Mutating a nanobody against a GSKIP domain-containing protein

The target is a GSKIP domain-containing protein from the yeast family Metschnikowiaceae, and the sequence here may be just one domain of it. The binder is a 116-residue nanobody (VHH).

Target sequence: MSLAEDLTKIAYEYKSYFPLCSLVRNNGDELSIQIETQEGSLLTVVVCERGWSLKGSERYYDTFEALMNIQSPRFRDTFANELLDKLQALVD

Starting nanobody: EVQLVESGGGLVQAGGSLRLSCAASGSIENADVIGWYRQAPGKQRVVVASIIRGGMLLYSNSVKGRFTISRDNAKNTVYLQMNSLKPEDTAVYYCWLLDPRGNMYWGQGTQVTVSS

In silico complex, binder last:
């Protein structure tokens, strides 16, 4: 799956987790995700062969979720609750 | 096929602690999920604490900060340390496992009773 496909899939999958989550294509065809978190932070998320990062940062994460767990406590809680709901359904 | 046997339940006063153990008859290292759920009389089963493949730990909101799940793969054992126990923690606690093939296993349960 290409990096552009990865960004697109993530933007679609997680758009309901944020007040704003949009794909943005810059001049020169660089694709990114523009996010407003529930805490009010405005983030530009990119991905390359080294992993996921905020635009302009030298810090890389293996997954979008690992990046966002650091940046947004409310994302972290929502993601954990979604997993708990799935586990709860298994024991029902 | 995995058999799970829970132990460590009992009667304890509110504010007290208990440590539950779950002995597995086989390797737990490759489980997709291993953890604990509980069921109080007349209530639905509720997931308490889980270890996910890759090491992520999940806790229900009602036990976060009070309970700690851990495991010892060499002994094929998973533990639940329960601190600051409350009367609402009273339930039968079950160890359960989801293997990579999608099979679920659980034990007979151990009773935990927390008195006021």
């Amino acid at each position: 799956m290409s990096l552009a496909e990865d960004l697109t899939k993530i933007a679609y999958e997680y758009k309901s987790y944020f007040p704003l989550c949009s794909l943005v294509r810059n001049n020169g065809d660089e694709l990114s995700i523009q996010i407003e978190t529930q805490e009010g932070s405005l983030l530009t998320v990119v991905v390359c062969e080294r992993g996921w990062s905020l635009k302009g940062s030298e810090r890389y994460y293996d997954t979008f979720e690992a990046l966002m767990n650091i940046q947004s406590p409310r994302f972290r809680d929502t993601f954990a609750n979604e997993l708990l709901d799935k586990l709860q359904a298994l024991v029902d | 096929e995995v058999q799970l046997v829970e132990s460590g339940g009992g009667l304890v006063q509110a504010g007290g602690s208990l440590r539950l153990s779950c002995a597995a008859s086989g390797s737990i290292e490759n489980a997709d999920v291993i953890g604990w759920y509980r069921q109080a009389p007349g209530k639905q089963r509720v997931v308490v604490a889980s270890i996910i493949r890759g090491g992520m730990l999940l806790y229900s909101n009602s036990v976060k900060g009070r309970f700690t799940i851990s495991r010892d793969n060499a002994k094929n054992t998973v533990y639940l340390q329960m601190n600051s126990l409350k009367p609402e923690d009273t339930a039968v606690y079950y160890c359960w496992l989801l293997d990579p093939r999608g099979n679920m296993y659980w034990g007979q349960g151990t009773q935990v009773t927390v008195s006021s």

The site is a helical, mostly hydrophobic stretch of the target that includes F79, A80, L83, L84, L87, Q88, L90 and V91. The starting nanobody covers it with side chains from all three CDRs and the framework, while the backbone of its R45 and V47 hydrogen bonds to target Q88. Numbering is sequential along each chain, with no antibody scheme applied.

All structures and binding effects here are computed, not measured, and may be mistaken. Mutations are always in the nanobody, and each mutant is built on and compared with the template, meaning the best design so far.

Mutant 1 combines L58Q and W96K. L58, in CDR2, lies against target A80, L83 and L84, and W96, in CDR3, covers target L90 and V91. In simulations of the complex, this mutant is predicted to bind less favorably than the template. No reliable pose emerges. Putting polar groups against two greasy patches is the likely problem, though the damage can't be divided between them.

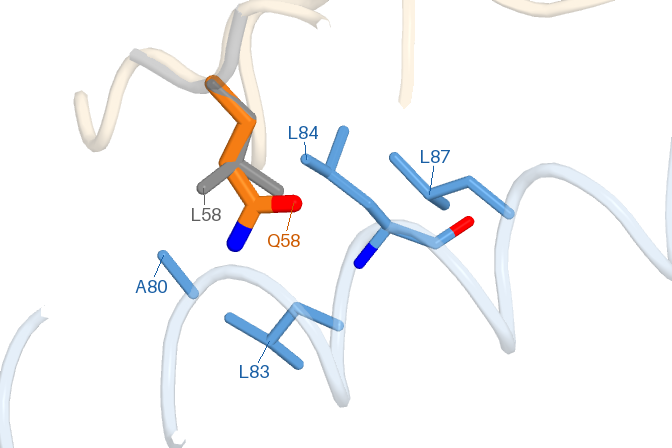
L58Q overlaid on the template's pose near target A80, L83, L84 and L87, with the old side chain gray, the new one orange and the target's residues blue. Dashes in these pictures mark polar contacts in a single prediction; only those that persist from model to model count as bonds in the text.

Mutant 2 has V33I and L58P. V33, in CDR1, rests on target L87, and L58 on target A80, L83 and L84. The pair leaves the predicted hold on the target looser, and the model can't place the nanobody with confidence. Proline removes a backbone NH and restricts the chain's shape, so I suspect L58P more than the added methylene at 33, but neither is tested alone.

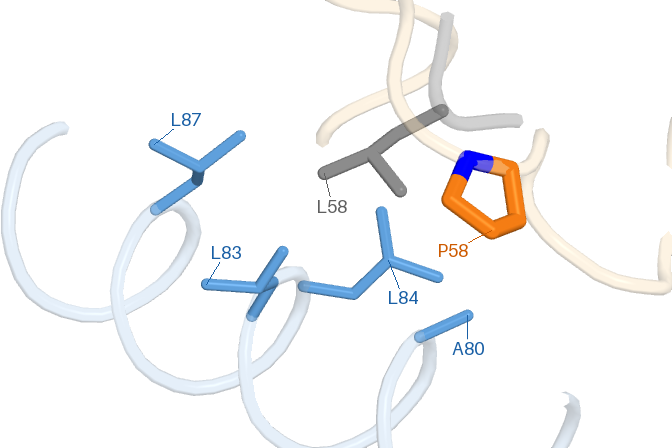
L58P overlaid on the template's pose beside target A80, L83, L84 and L87.

Mutant 3 has L58M, at the same contact with target A80, L83 and L84, plus L98H in CDR3, where the leucine only grazes target L90. With these introduced, the predicted verdict is impaired binding. The binding mode becomes uncertain. Methionine is hydrophobic but more flexible than leucine and may fit less snugly, or the histidine may be responsible.

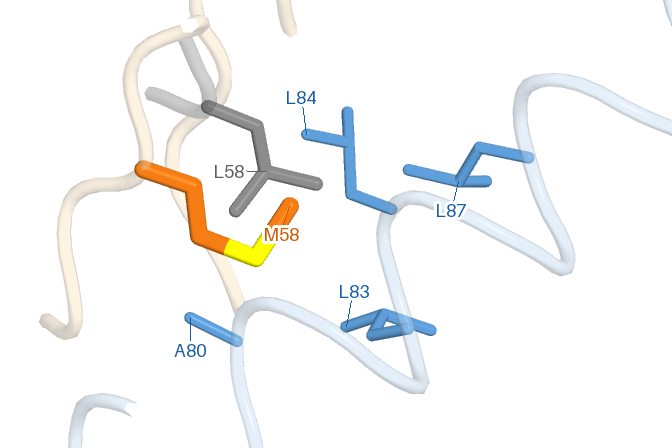
L58M with target A80, L83, L84 and L87.

Mutant 4 is Y59F, at a CDR2 tyrosine that just brushes target L84. Given this mutation, the model expects unaltered binding, so the template stays. F59 brushes the same residue, and neighboring L58 loses its packing against target L84 at no evident cost. The hydroxyl seems to contribute little.

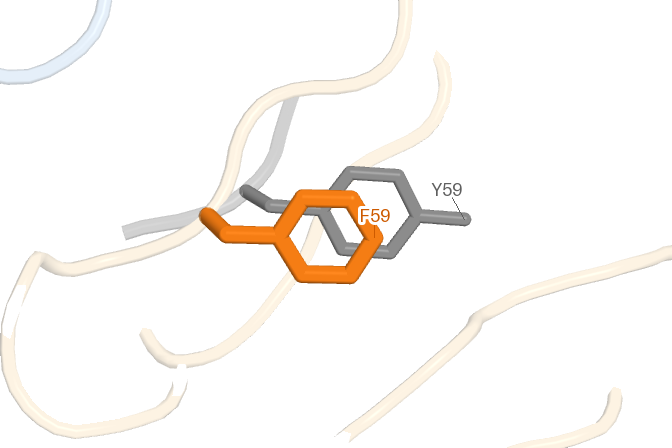
Y59F, with no target residue close enough to draw.

Mutant 5 combines L58W and L98F. The first leucine sits on target A80, L83 and L84, and the second at the edge of target L90. One would expect this mutant to bind more weakly than the template. It yields no trustworthy pose. Both replacements are hydrophobic, so shape is the likelier issue, perhaps because tryptophan is too bulky for the space at 58.

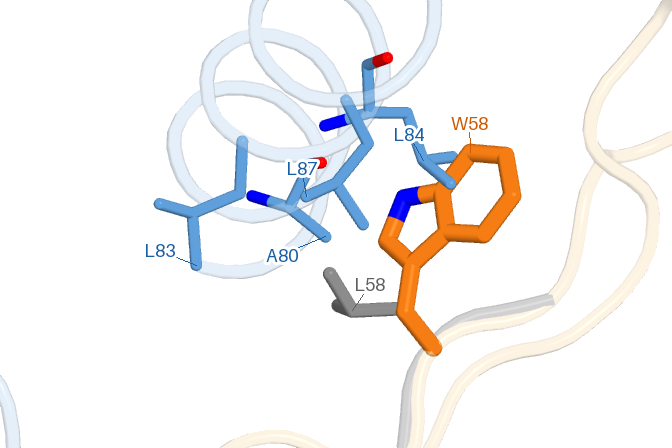
L58W overlaid on the template's pose among target A80, L83, L84 and L87.

Mutant 6 has L57I in CDR2 and N103R in CDR3. Neither original residue keeps in contact with the target. According to the prediction, it binds about as well as the template, and it is not kept. The new side chains stay off the target too, which probably explains why even an added charge makes little difference.

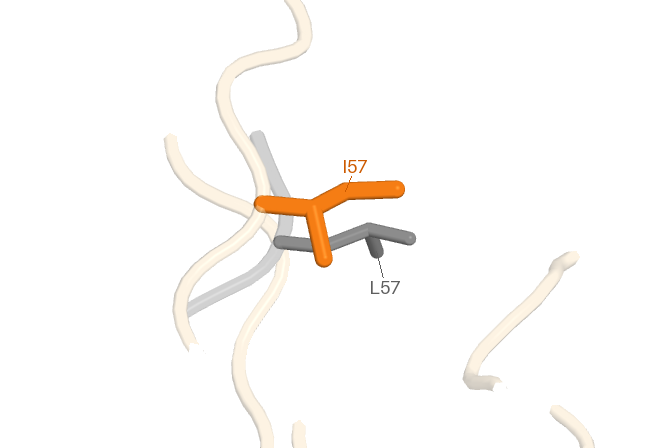
L57I, with no target residue within drawing range.

Mutant 7 has S50D and Y59L, both in CDR2. S50 makes light contact with target L87, and Y59 with target L84. In simulations, this mutant is predicted to bind less favorably than the template, and its placement is unresolved. An aspartate next to a target leucine would have to shed water with nothing to balance its charge. That is a plausible cause, although losing the ring at 59 could also matter.

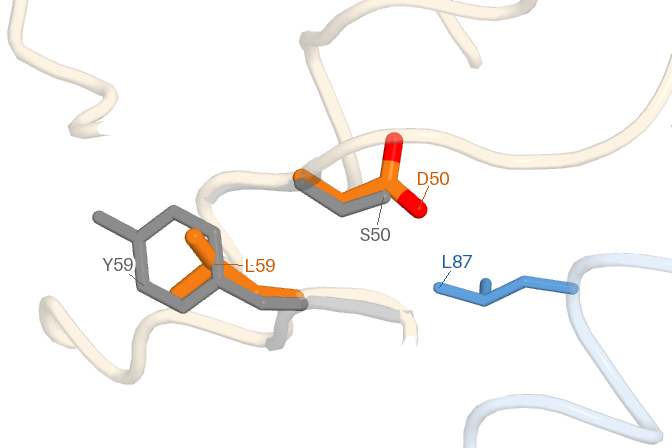
S50D and Y59L overlaid on the template's pose, with target L87.

Mutant 8 is S50F, replacing that same small serine at the edge of target L87. It leaves the predicted hold tighter, and this becomes the template. F50 packs against both target L84 and L87. Other contacts appear as well: nanobody Y37 meets target L87, V47 meets target L84, and M56 reaches target N69. The ring probably fills space the serine left empty, burying the leucines and helping the surrounding residues settle.

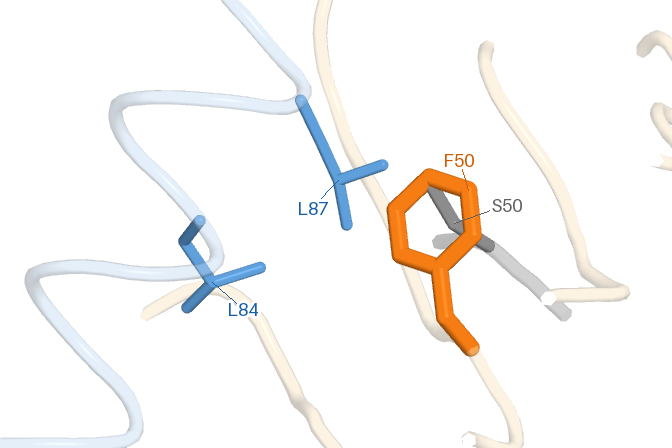
S50F with target L84 and L87.

Mutant 9 combines M56V and M104Y. M56, in CDR2, currently touches target N69, F79 and A80, while M104, in CDR3, lies on target L90. With these introduced, the predicted verdict is improved binding, and both are carried forward. V56 trades target A80 for A66 and keeps N69 and F79. Y104 has no persistent contact in this model. A compact, less flexible side chain may suit the spot at 56, but this pair alone can't assign the credit.

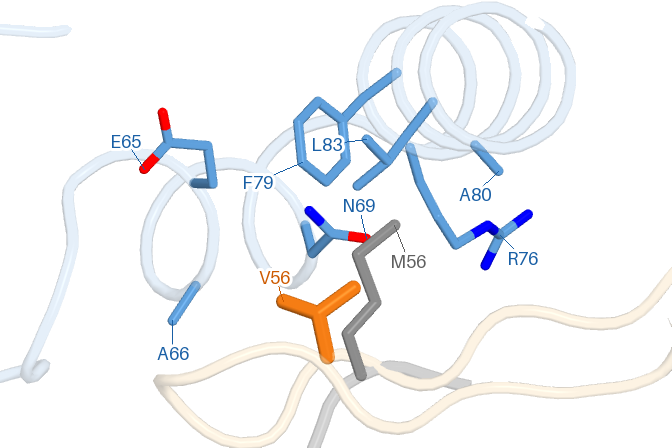
M56V with nearby target residues, including A66, N69, F79 and A80.

Mutant 10 has R53S and L58V. R53, in CDR2, skims target T63 in a loop, and L58 sits on target A80, L83 and L84. The model expects essentially unaltered binding, so the template stands. S53 still skims that threonine, and V58 keeps the leucine's partners. Apparently a smaller branched hydrophobe can do the job at 58, at least with F50 present, and the charge at 53 is dispensable.

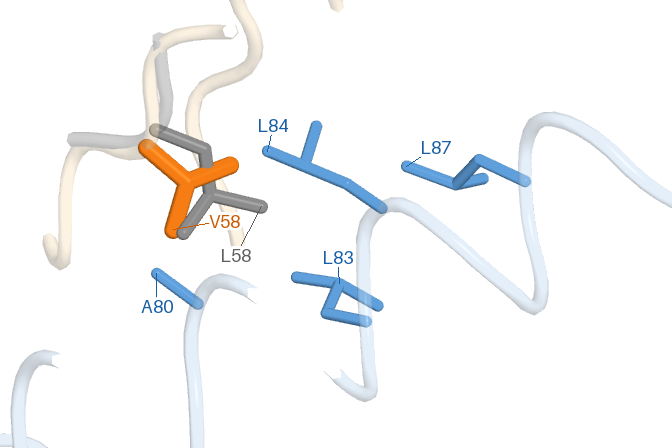
L58V with target A80, L83, L84 and L87.

Mutant 11 is V56M, restoring methionine where valine contacts target A66, N69 and F79. One would expect it to bind more weakly than the template. M56 lies on target F79 and A80, out of touch with A66 and N69, and nanobody I52 loses its packing on target L83. This single reversal shows that the prediction prefers valine here, probably because the shorter side chain lets CDR2 seat more closely.

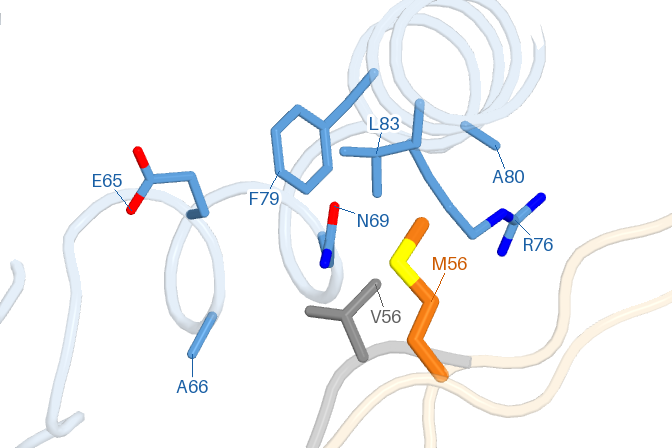
V56M with nearby target residues, including A66, N69, F79 and L83.

Mutant 12 has V33I and L98K. V33 rests on target L87, and L98 by now has no lasting target contact. According to the prediction, it binds better than the template, so both mutations join the template. I33 only lightly touches target L83 and L87, and K98 stays clear of the target. The contacts don't explain the gain, and neither mutation can be credited separately.

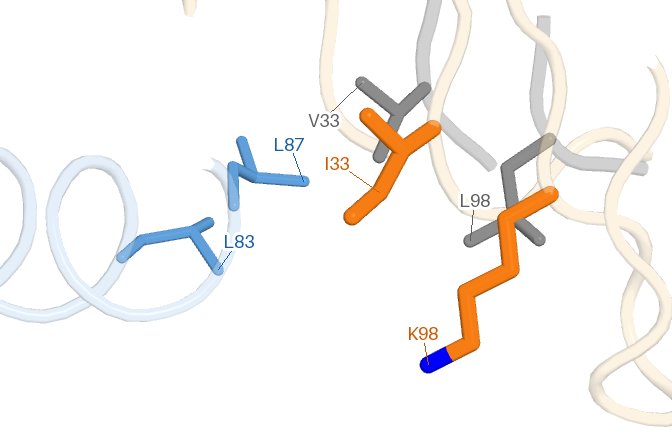
V33I and L98K, with target L83 and L87.

Mutant 13 is Y59F on the updated template, where the tyrosine still just brushes target L84. In simulations, its computed binding is about as favorable as the template's, and it is set aside. F59 makes the same marginal contact, again suggesting that the hydroxyl has no real role at the interface.

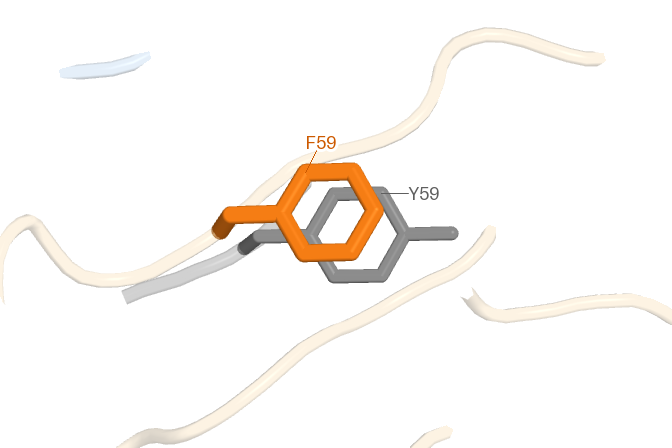
Y59F, with no target residue near enough to appear.

Mutant 14 is V56K, at the valine nestled against target A66, N69 and F79. It leaves the predicted hold far looser, with no dependable pose. Lysine is long, like the disfavored methionine, and also brings a charge to a partly hydrophobic spot. Both features probably count against it.

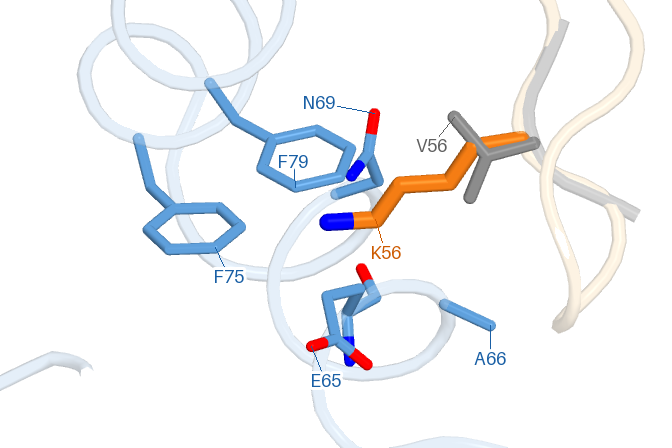
V56K overlaid on the template's pose near target E65, A66, N69, F75 and F79.

Mutant 15 pairs I34V with Y59F. I34, in CDR1, has no stable target contact, and Y59 sits at the fringe of target L84. With these introduced, the predicted verdict is no real change, and neither is kept. V34 stays off the target and F59 stays at the fringe, as you might expect of conservative swaps outside the main contact area.

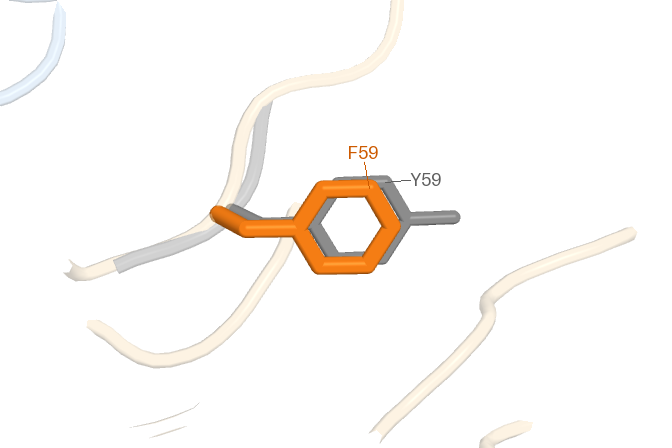
Y59F, shown without target residues because none is close enough.

Mutant 16 has F50K and Y104F. F50 covers target L84 and L87, and in the current template Y104 lies against target L90. Given these mutations, the model expects greatly diminished binding. It finds no convincing arrangement of the complex. Replacing a ring on two leucines with a charged chain is the obvious suspect, though the lost hydroxyl at 104 may contribute.

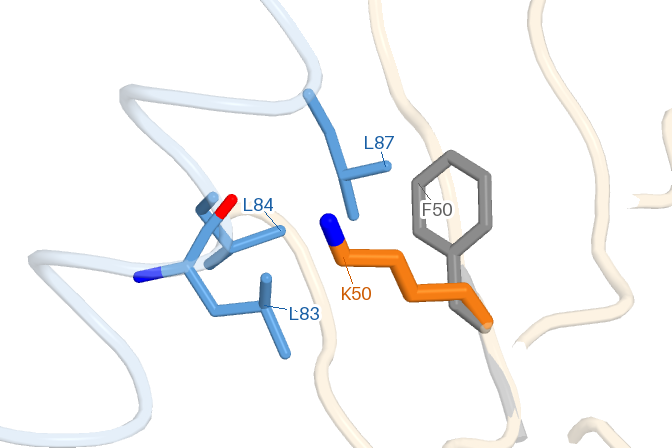
F50K overlaid on the template's pose beside target L83, L84 and L87.

Mutant 17 has F50Q and L58I. F50 contacts target L84 and L87, and L58 contacts target A80, L83 and L84. One would expect this mutant to bind far more weakly than the template. Its pose can't be pinned down. Since valine is tolerated at 58, glutamine at 50 seems the likelier cause: even an uncharged polar group is a poor cover for leucines. An effect of the isoleucine isn't excluded.

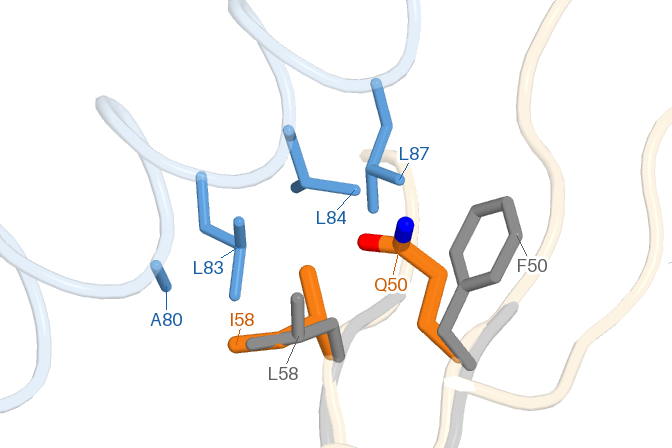
L58I and F50Q overlaid on the template's pose, with target A80, L83, L84 and L87.

Mutant 18 is W96M, at a tryptophan that now spans target L87 and L90. According to the prediction, it binds much as the template does, so tryptophan stays. M96 only grazes target L87, while nanobody I33 packs more fully against that leucine. The neighbor may be making up for the lost ring.

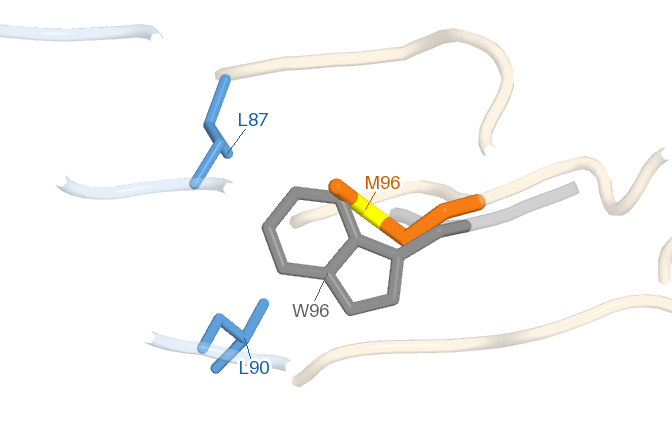
W96M with target L87 and L90.

Mutant 19 combines G54P and Y104F. G54, in CDR2, lightly touches target D62, T63 and A66, and Y104 lies on target L90. In simulations, this mutant is predicted to bind far less favorably than the template. P54 has no steady hold on the target, F50 loses target L84 and V56 loses target N69. F104 keeps target L90, and I33 packs more fully on target L87. With the losses clustered in CDR2, proline probably distorts a turn that relies on glycine's flexibility, although Y104F is never tested alone.

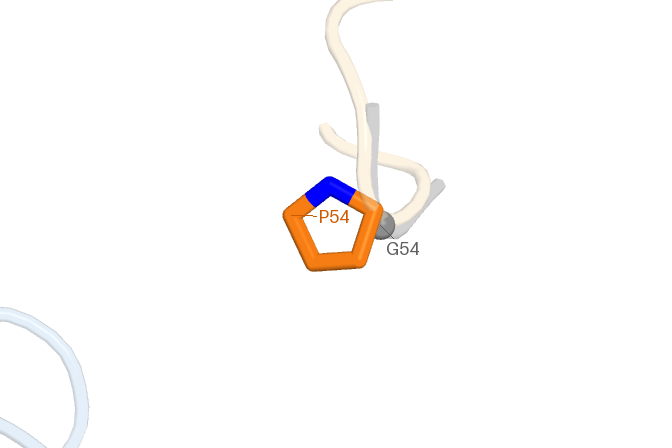
G54P with the template overlaid on the mutant's pose, and no target residue close enough to draw.

The best design overall is mutant 12, which carries V33I, S50F, M56V, L98K and M104Y. It is predicted to bind far better than the starting nanobody, and its interface is modelled with confidence.

Final nanobody: EVQLVESGGGLVQAGGSLRLSCAASGSIENADIIGWYRQAPGKQRVVVAFIIRGGVLLYSNSVKGRFTISRDNAKNTVYLQMNSLKPEDTAVYYCWLKDPRGNYYWGQGTQVTVSS

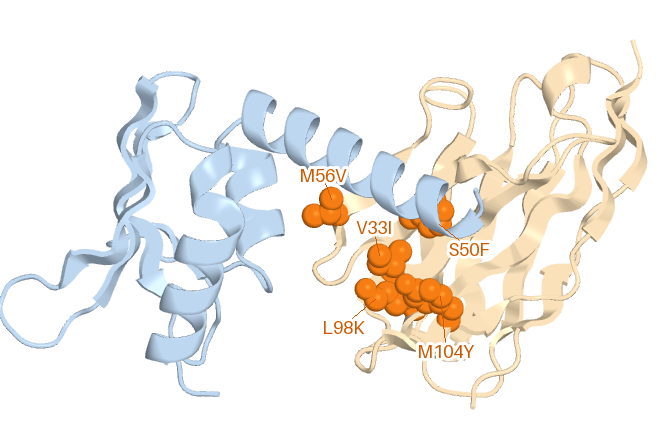
The whole final complex, with the target pale blue, the nanobody pale orange and the side chains that differ from the start as orange spheres.

What the predictions favor for this target is close-fitting hydrophobic cover along its leucine-rich helix. The clearest preferences are in CDR2: phenylalanine at 50 over target L84 and L87, and a compact valine at 56 against target A66, N69 and F79. Position 58 takes leucine or valine against target A80, L83 and L84, with nanobody I52 also on target L83. Further along, nanobody W96 and Y104 cover target L90, though methionine is tolerated at 96.

The framework supplies the rest, in contacts that no mutant tests. Nanobody Y37 hydrogen bonds to the backbone of target L87, and the backbone of R45 and V47 bonds to target Q88. V46 and V47 pack along the helix, and Y37, R45 and W106 surround target V91.

The predictions argue against long or charged side chains at 56. On the less direct evidence of double mutants, they also disfavor polar or charged residues at 50, polar or very bulky ones at 58, and proline at 54 or 58. Peripheral swaps such as I34V, R53S, L57I, Y59F and N103R are predicted to make little difference.